# Fitting a minibinder to a sulfurtransferase

The binder covers a patch of helices and neighbouring loops on a sulfurtransferase from Pseudomonadota. The helices present charged side chains alongside hydrophobic ones, while the glycine-rich loops leave stretches of backbone within reach.

Target sequence: MNQTAQSFPNAPAGWRTEDAETLARELGINLTEHHWELIQALQDYYAKVEFPNLRQIKDALDEKFHHCGGMKYLYELLPGGPVAQGCRLAGLKVPAGAIDKSFGSVA

Starting minibinder, 75 residues: SLEGFSPDEQEILRLAPFLAEYGPKIPVSSMTKLELAVYMVADEFTAEEIKNMSESQKRQLVALAKEELRKLEQQ

The two are predicted to dock like this:
């Protein structure tokens, strides 16, 4: 077994791989090595970036998995959305979207 | 109102709330490139959120969907 392929040095406190396995089972997803690489990549990104940004995450994942087909492949891995479902599997908050939702600000 | 949008942009806006709701249930292999591009943007919103978008938000959604479509077409 390749322990470094399943290493999660930037996992949120209290997160265990069993948490991802439980959620994946509920979602009907069979976790593959590429799923674990996606989870690891998300955790690593959140550890390195002060203000996680949905567009930057999508671009980074698209680049990382470019050889497999990029975002199209990632939607095949996680049909409910690689960032949204990926963050849930990784124990991360889904980042703010690219579309500005602050249209009713109280001033 | 869709009056400030081209026919192609209107199609994006028509698909978005449908794919926000049903996209997770549709195999990627069954989607056209346009449908997948729209789903890639719409999947962060509910159908109701998309229906209630301002014109400015709709223009952002359309722009992002067009960008995703361009990427898919460059395979």
């Amino acid at each position: 077994m390749n322990q470094t392929a399943q290493s999660f040095p930037n996992a949120p406190a209290g997160w265990r791989t069993e948490d991802a396995e439980t959620l994946a089972r509920e979602l009907g997803i069979n976790l593959t090595e590429h799923h674990w690489e996606l989870i690891q990549a998300l955790q690593d990104y959140y550890a390195k970036v002060e203000f996680p940004n949905l567009r930057q995450i999508k671009d980074a994942l698209d680049e990382k998995f470019h050889h497999c087909g990029g975002m199209k492949y990632l939607y095949e891995l996680l049909p409910g959305g690689p960032v949204a479902q990926g963050c849930r599997l990784a124990g991360l908050k889904v980042p703010a979207g690219a579309i500005d939702k602050s249209f009713g600000s109280v001033a | 109102s869709l009056e400030g949008f081209s026919p192609d942009e209107q199609e994006i806006l028509r698909l978005a709330p449908f794919l926000a709701e049903y996209g997770p249930k549709i195999p990627v292999s069954s989607m056209t490139k346009l449908e997948l591009a729209v789903y890639m943007v719409a999947d962060e919103f509910t159908a109701e959120e998309i229906k209630n978008m301002s014109e400015s938000q709709k223009r952002q959604l359309v722009a992002l969907a067009k960008e995703e479509l361009r990427k898919l077409e460059q395979q």

Every structure and every effect on binding described here comes from computation, not measurement.

At the start, the binder's second helix lies against target M71, K72 and Y75, and its fourth helix runs past the target loop containing A98 and I99. Each design mutates the best binder so far, called the parent sequence, and is compared with it.

## 1. M40I and D43Y

Binder M40 rests against target M71 and Y75, with backbone hydrogen bonds to K58 and Y75, and binder D43 also hydrogen-bonds to Y75. What happens when they become isoleucine and tyrosine?

Predicted binding is greatly reduced, and the model cannot place the binder reliably. A branched side chain at 40 or a bulky ring at 43 may disrupt the fit around target Y75, but their effects cannot be separated.

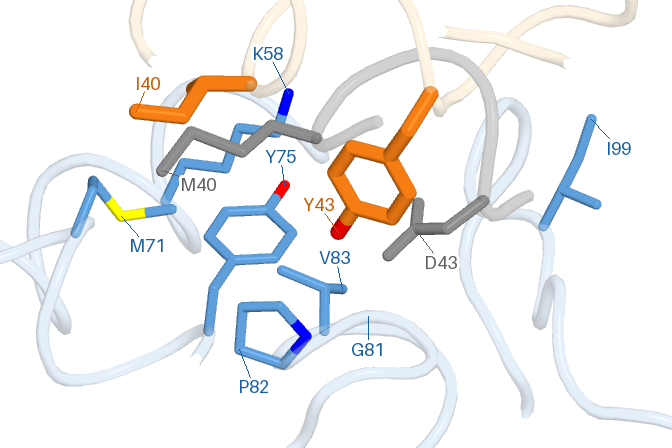
M40I and D43Y near target K58, M71 and Y75, with old side chains in gray, new ones in orange and target residues in blue. The close-ups each come from a single predicted structure, whose polar contacts are dashed; the text follows the consensus of the predictions, so the two can differ.

## 2. L15K

Binder L15, in the first helix, makes no lasting contact with the target. Does a lysine here matter?

The design is predicted to bind better and becomes the parent sequence. K15 has no steady partner on the target either, so the contacts do not explain the gain.

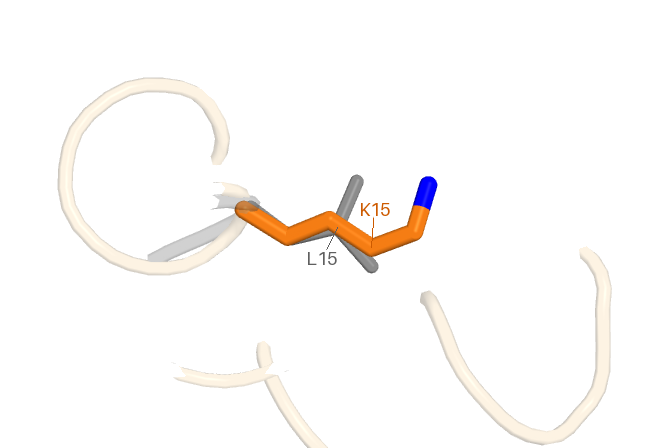
L15K, with no target residue near enough to be drawn.

## 3. P24A and K33N

Binder P24, in the first helix, sits against target G80, while binder K33, in the second, has no regular contact. How do alanine and asparagine compare?

Predicted affinity is higher, and both mutations join L15K in the parent sequence. A24 only grazes target P79 and G80, and N33 brushes target K72. Replacing proline may relax the helix, or removing a positive charge near K72 may ease repulsion; neither mutation can be credited alone.

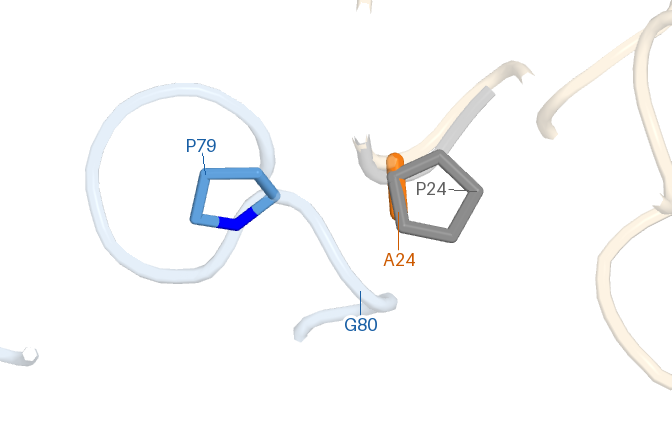
P24A beside target P79 and G80.

## 4. M40Y and Q75T

Binder M40 lies against target M71 and Y75, and the binder's last residue, Q75, hydrogen-bonds to the backbone of target G69. What follows from tyrosine at 40 and threonine at 75?

By the model, this design is far less likely to bind, and no dependable arrangement of the complex emerges. A rigid ring may not fit where flexible methionine does, though the terminal mutation could also contribute.

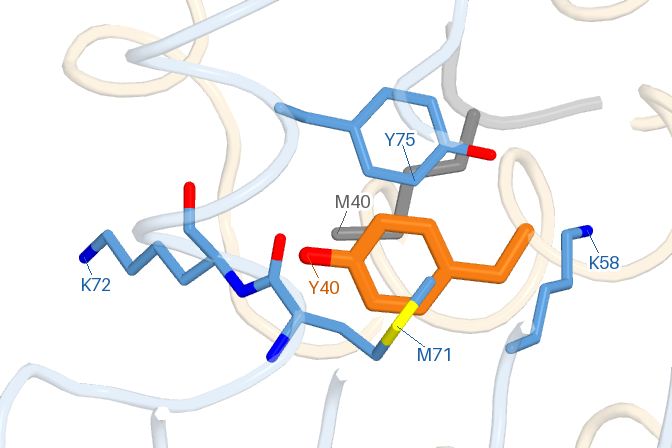
M40Y among target K58, M71, K72 and Y75.

## 5. L36F and I50V

Binder L36, in the second helix, leans on target K72, while I50, in the third, has no sustained target contact. What if the first grows to phenylalanine and the second shrinks to valine?

The pair is predicted to destabilize the complex severely. F36 reaches target M71 and Y75 as well as K72, but the binder shifts: its F45 loses target I99, and its L64 loses A98 and I99. The ring seems to gain local contact at the expense of the other side of the interface.

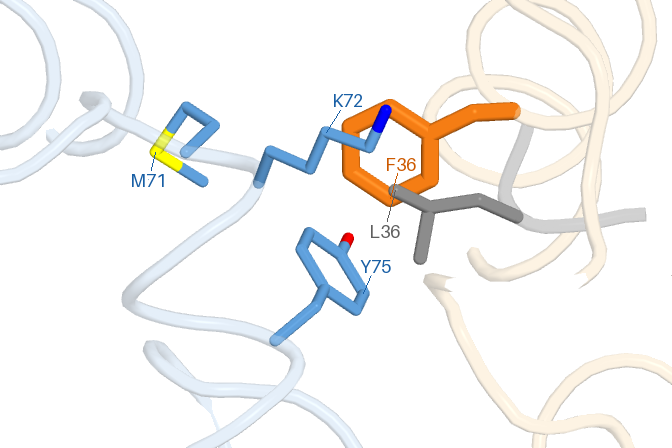
L36F with target M71, K72 and Y75.

## 6. Y39M and M40F

Binder Y39 and M40 both touch target Y75; Y39 also hydrogen-bonds to the backbone of target P79, and M40 meets target M71. Can methionine and an aromatic ring trade places?

Predicted affinity is much lower. F40 keeps the old methionine's contacts and M39 still touches Y75, but the bond to P79 is gone. That loss, a poorer fit of the ring at 40, or both could be responsible.

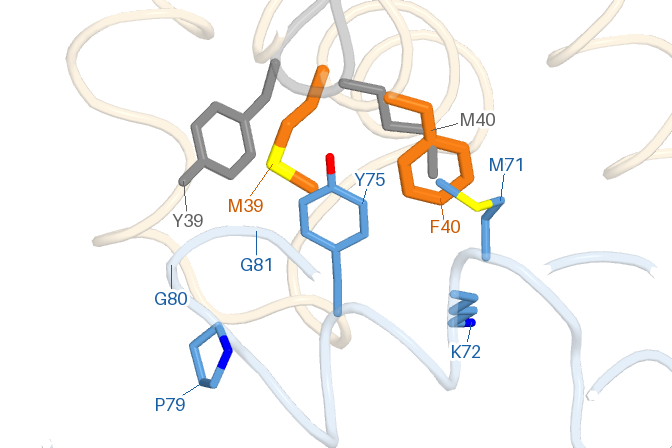
Y39M and M40F near target M71, Y75 and P79.

## 7. A24P and K71E

Binder A24 lightly touches target P79 and G80, and binder K71, in the fourth helix, forms a salt bridge with target D59. What comes of restoring proline at 24 while reversing the charge at 71?

The design is predicted to bind worse. P24 settles against G80 again, but E71 finds no steady partner. Glutamate cannot pair with the acidic D59, which is a plausible cause, although the proline may share the cost.

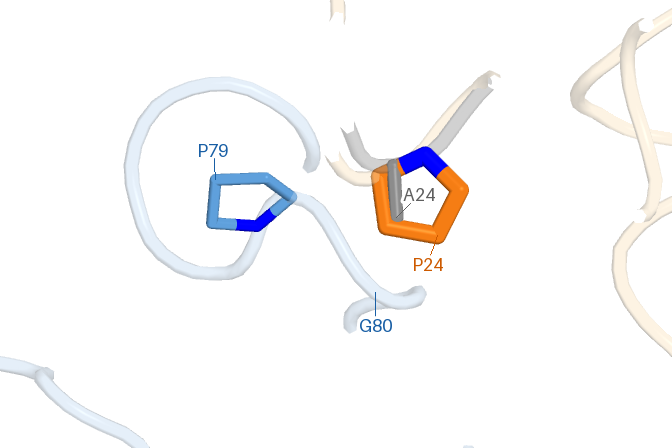
A24P next to target P79 and G80.

## 8. M31F and L36F

Binder M31 sits in a loop without lasting target contact, and binder L36 touches target K72. How does phenylalanine fare at both positions?

Predicted binding is sharply reduced. F31 gains no steady contact, while F36 meets target M71, K72 and Y75. As in design 5, the binder moves and its F45 and L64 leave target I99, which points to the shared L36F as the source of the movement.

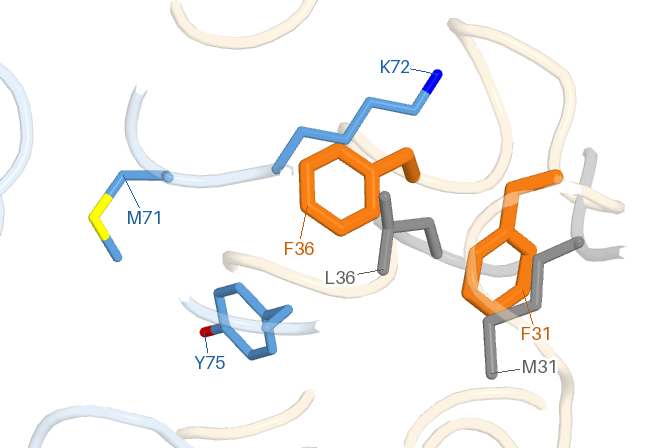
M31F and L36F, with target M71, K72 and Y75.

## 9. L36F

What does phenylalanine do by itself in place of binder L36, the leucine resting on target K72?

Predicted affinity is lower, though the drop is smaller than in designs 5 and 8. The shift recurs, so L36F is enough to cause it. New links from binder D43 to target K58 and from binder A20 to target K101 apparently do not repay the lost packing at target A98 and I99. I50V and M31F probably add their own penalties in the paired designs, perhaps within the binder's fold.

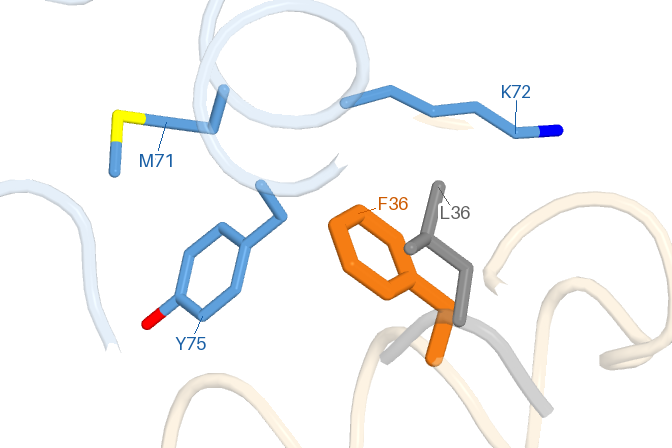
L36F alone, beside target M71, K72 and Y75.

## 10. A24G

Binder A24 makes only glancing contact with target P79 and G80. What is the effect of removing its methyl group?

Predicted binding is essentially unchanged, and the parent sequence keeps alanine. G24 skims the same residues, suggesting that the methyl group contributes little to the interface.

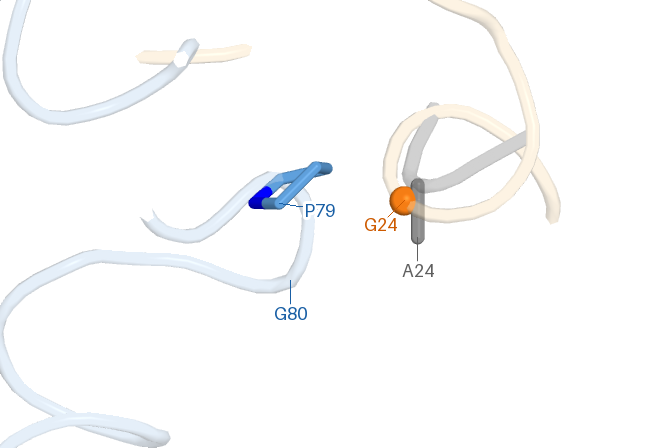
A24G by target P79 and G80.

## 11. V41W and D43W

In the binder's second helix, V41 just reaches target I99, and D43 lies against target Y75 and hydrogen-bonds to it. What happens with tryptophan at both?

This design is predicted to bind far worse. W41 contacts target L54, R55, K58 and A98, while W43 meets target A84 and gives up Y75. The added bulk may crowd the interface, or the lost hydrogen bond may outweigh the new packing.

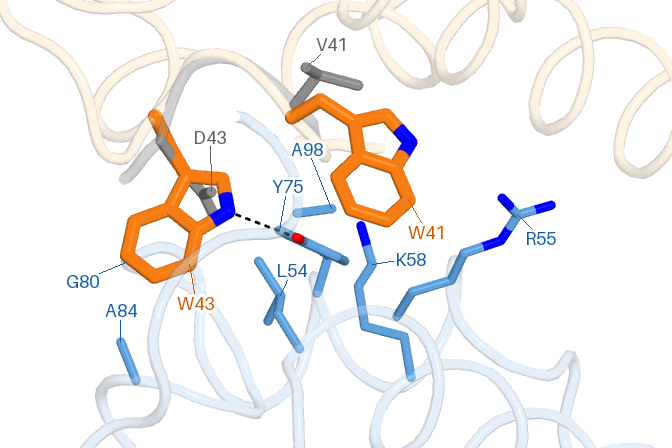
V41W and D43W among target L54, R55, K58, Y75, A84 and A98.

## 12. E44D and F45R

Binder E44 brushes target L54, G97, A98 and K101, and binder F45, in the following loop, rests on target I99 and K101. How do a shorter acid and an arginine perform?

Together they are predicted to destabilize the complex. D44 makes only faint contacts, and R45 forms a backbone hydrogen bond to K101 but no longer covers I99. A charged side chain is probably a poorer partner for isoleucine than phenylalanine is, though E44D may also play a part.

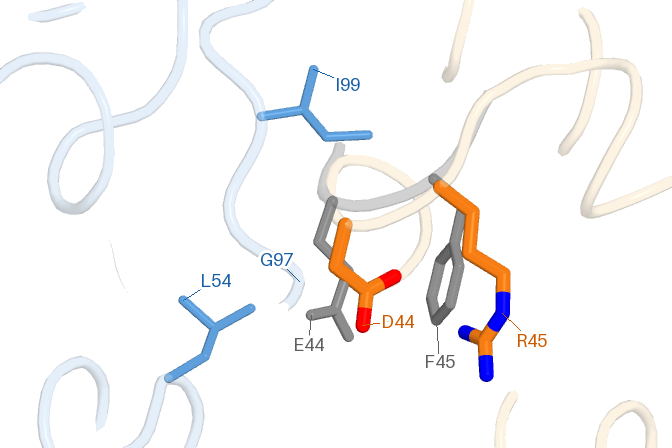
E44D and F45R near target L54, G97 and I99, with the old binder laid onto the new pose.

## 13. Q60G

Binder Q60, in the fourth helix, lightly touches target A98, I99 and D100. What if its side chain is removed?

By the model, the design is less likely to bind. G60 has no steady contact, the binder shifts, and its F45 and L64 lose target I99. Glycine favors helices poorly, so it may loosen the segment that faces this target loop.

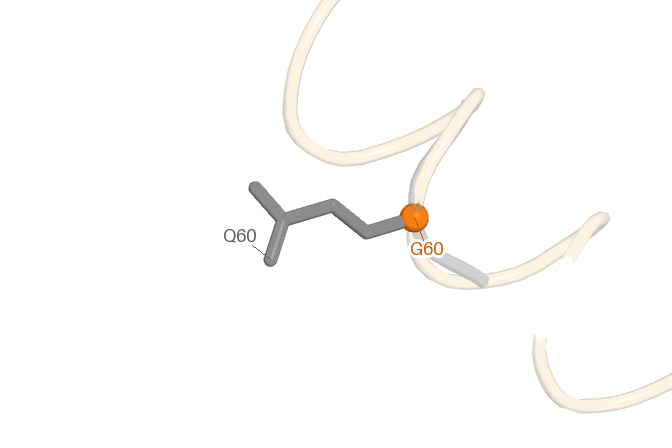
Q60G, with the old binder laid onto the new pose and no target residue close enough to be drawn.

## 14. Y39A

Binder Y39 sets its ring against target Y75 and hydrogen-bonds to the backbone of target P79. How does alanine compare?

Predicted affinity is far lower. A39 keeps neither interaction. This single mutation indicates that the tyrosine is a major anchor, though it does not separate the value of the ring from that of the hydrogen bond.

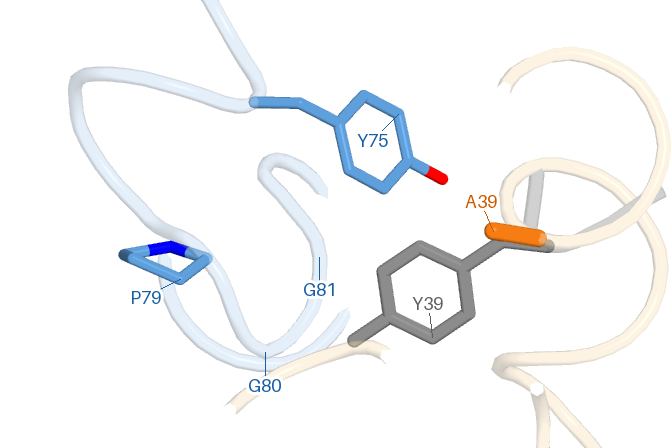
Y39A with target Y75, P79, G80 and G81.

## 15. L72W

Binder L72, near the end of the fourth helix, has only a marginal contact with target K72. What does tryptophan do here?

The mutation is predicted to destabilize the complex strongly. W72 does lie against the target lysine, but the binder moves and its L64 loses target A98 and I99. As with L36F, making room for a large ring appears to pull the binder off that loop.

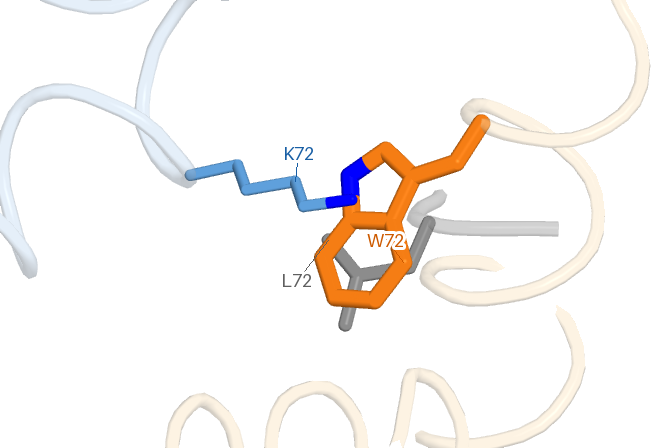
Binder L72W beside target K72.

## 16. M40Y

Binder M40 touches target M71 and Y75, and its backbone hydrogen-bonds to target K58. What does tyrosine do here when binder Q75 is left intact?

Predicted binding is again greatly reduced, and the binder's placement is uncertain. M40Y therefore suffices for a loss like that of design 4. Designs with isoleucine or phenylalanine here also fare poorly, albeit with second mutations, which is consistent with a site that prefers a slim, flexible side chain.

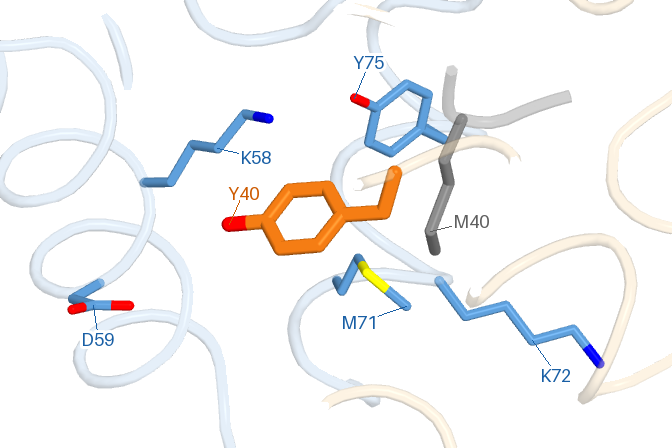
M40Y alone, among target K58, D59, M71, K72 and Y75.

## 17. E68D

Binder E68, in the fourth helix, has no steady target contact. Does shortening it by one carbon make a difference?

Predicted binding is improved, and the mutation is kept. D68 forms a salt bridge with target R55. Elsewhere, binder E44 gains packing against target L54, and binder L64 loses it with target A98. The charge is the same, so the likely benefit is geometric: the shorter side chain seems to hold its carboxylate where the arginine can meet it.

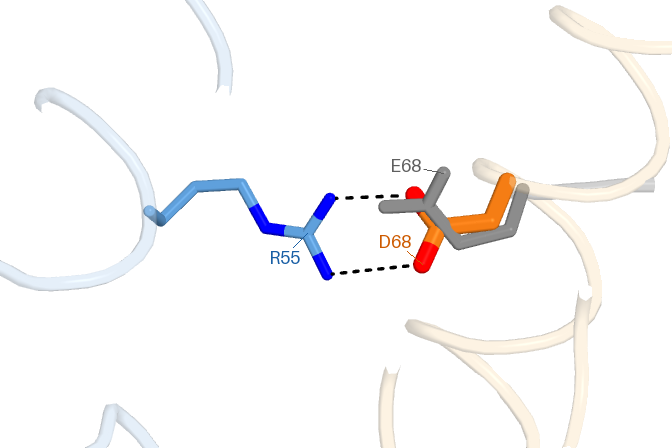
E68D with target R55.

## The resulting binder

Design 17 is the best overall. It carries L15K, P24A, K33N and E68D and is predicted to bind far better than the starting binder, with a confidently modelled interface.

Final sequence: SLEGFSPDEQEILRKAPFLAEYGAKIPVSSMTNLELAVYMVADEFTAEEIKNMSESQKRQLVALAKEDLRKLEQQ

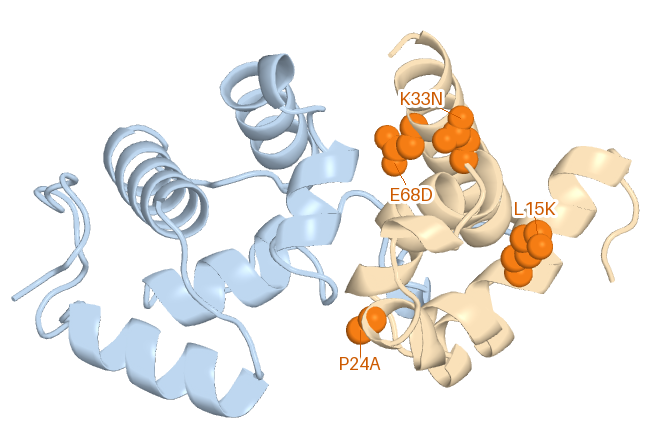
The whole final complex, with the target in pale blue, the binder in pale orange and side chains that differ from the start as orange spheres.

## What this target wants from a binder

The predictions favor a close fit around target Y75. On the binder, that means tyrosine at 39, which also bonds to the backbone of target P79, flexible methionine at 40, and leucine rather than phenylalanine at 36. Binder V28 adds packing and D43 adds a hydrogen bond, although neither is tested alone.

They also favor keeping target I99 covered by the hydrophobic binder residues F45 and L64, supported by M53, Q57 and Q60. Further along the fourth helix, the favored charges complement the target: a short acid at binder 68 for target R55, and probably a lysine at binder 71 for target D59. Outside the main contacts, the model prefers binder K15 and the combination of A24 with N33, for less certain reasons, and accepts glycine at 24.

The predictions argue against stripping the side chain from binder 39, putting glycine at 60, or adding large rings at 36, 40, 72 or the pair 41 and 43. A bulkier residue can touch more of this target and still lower predicted affinity, often as the binder slips away from I99.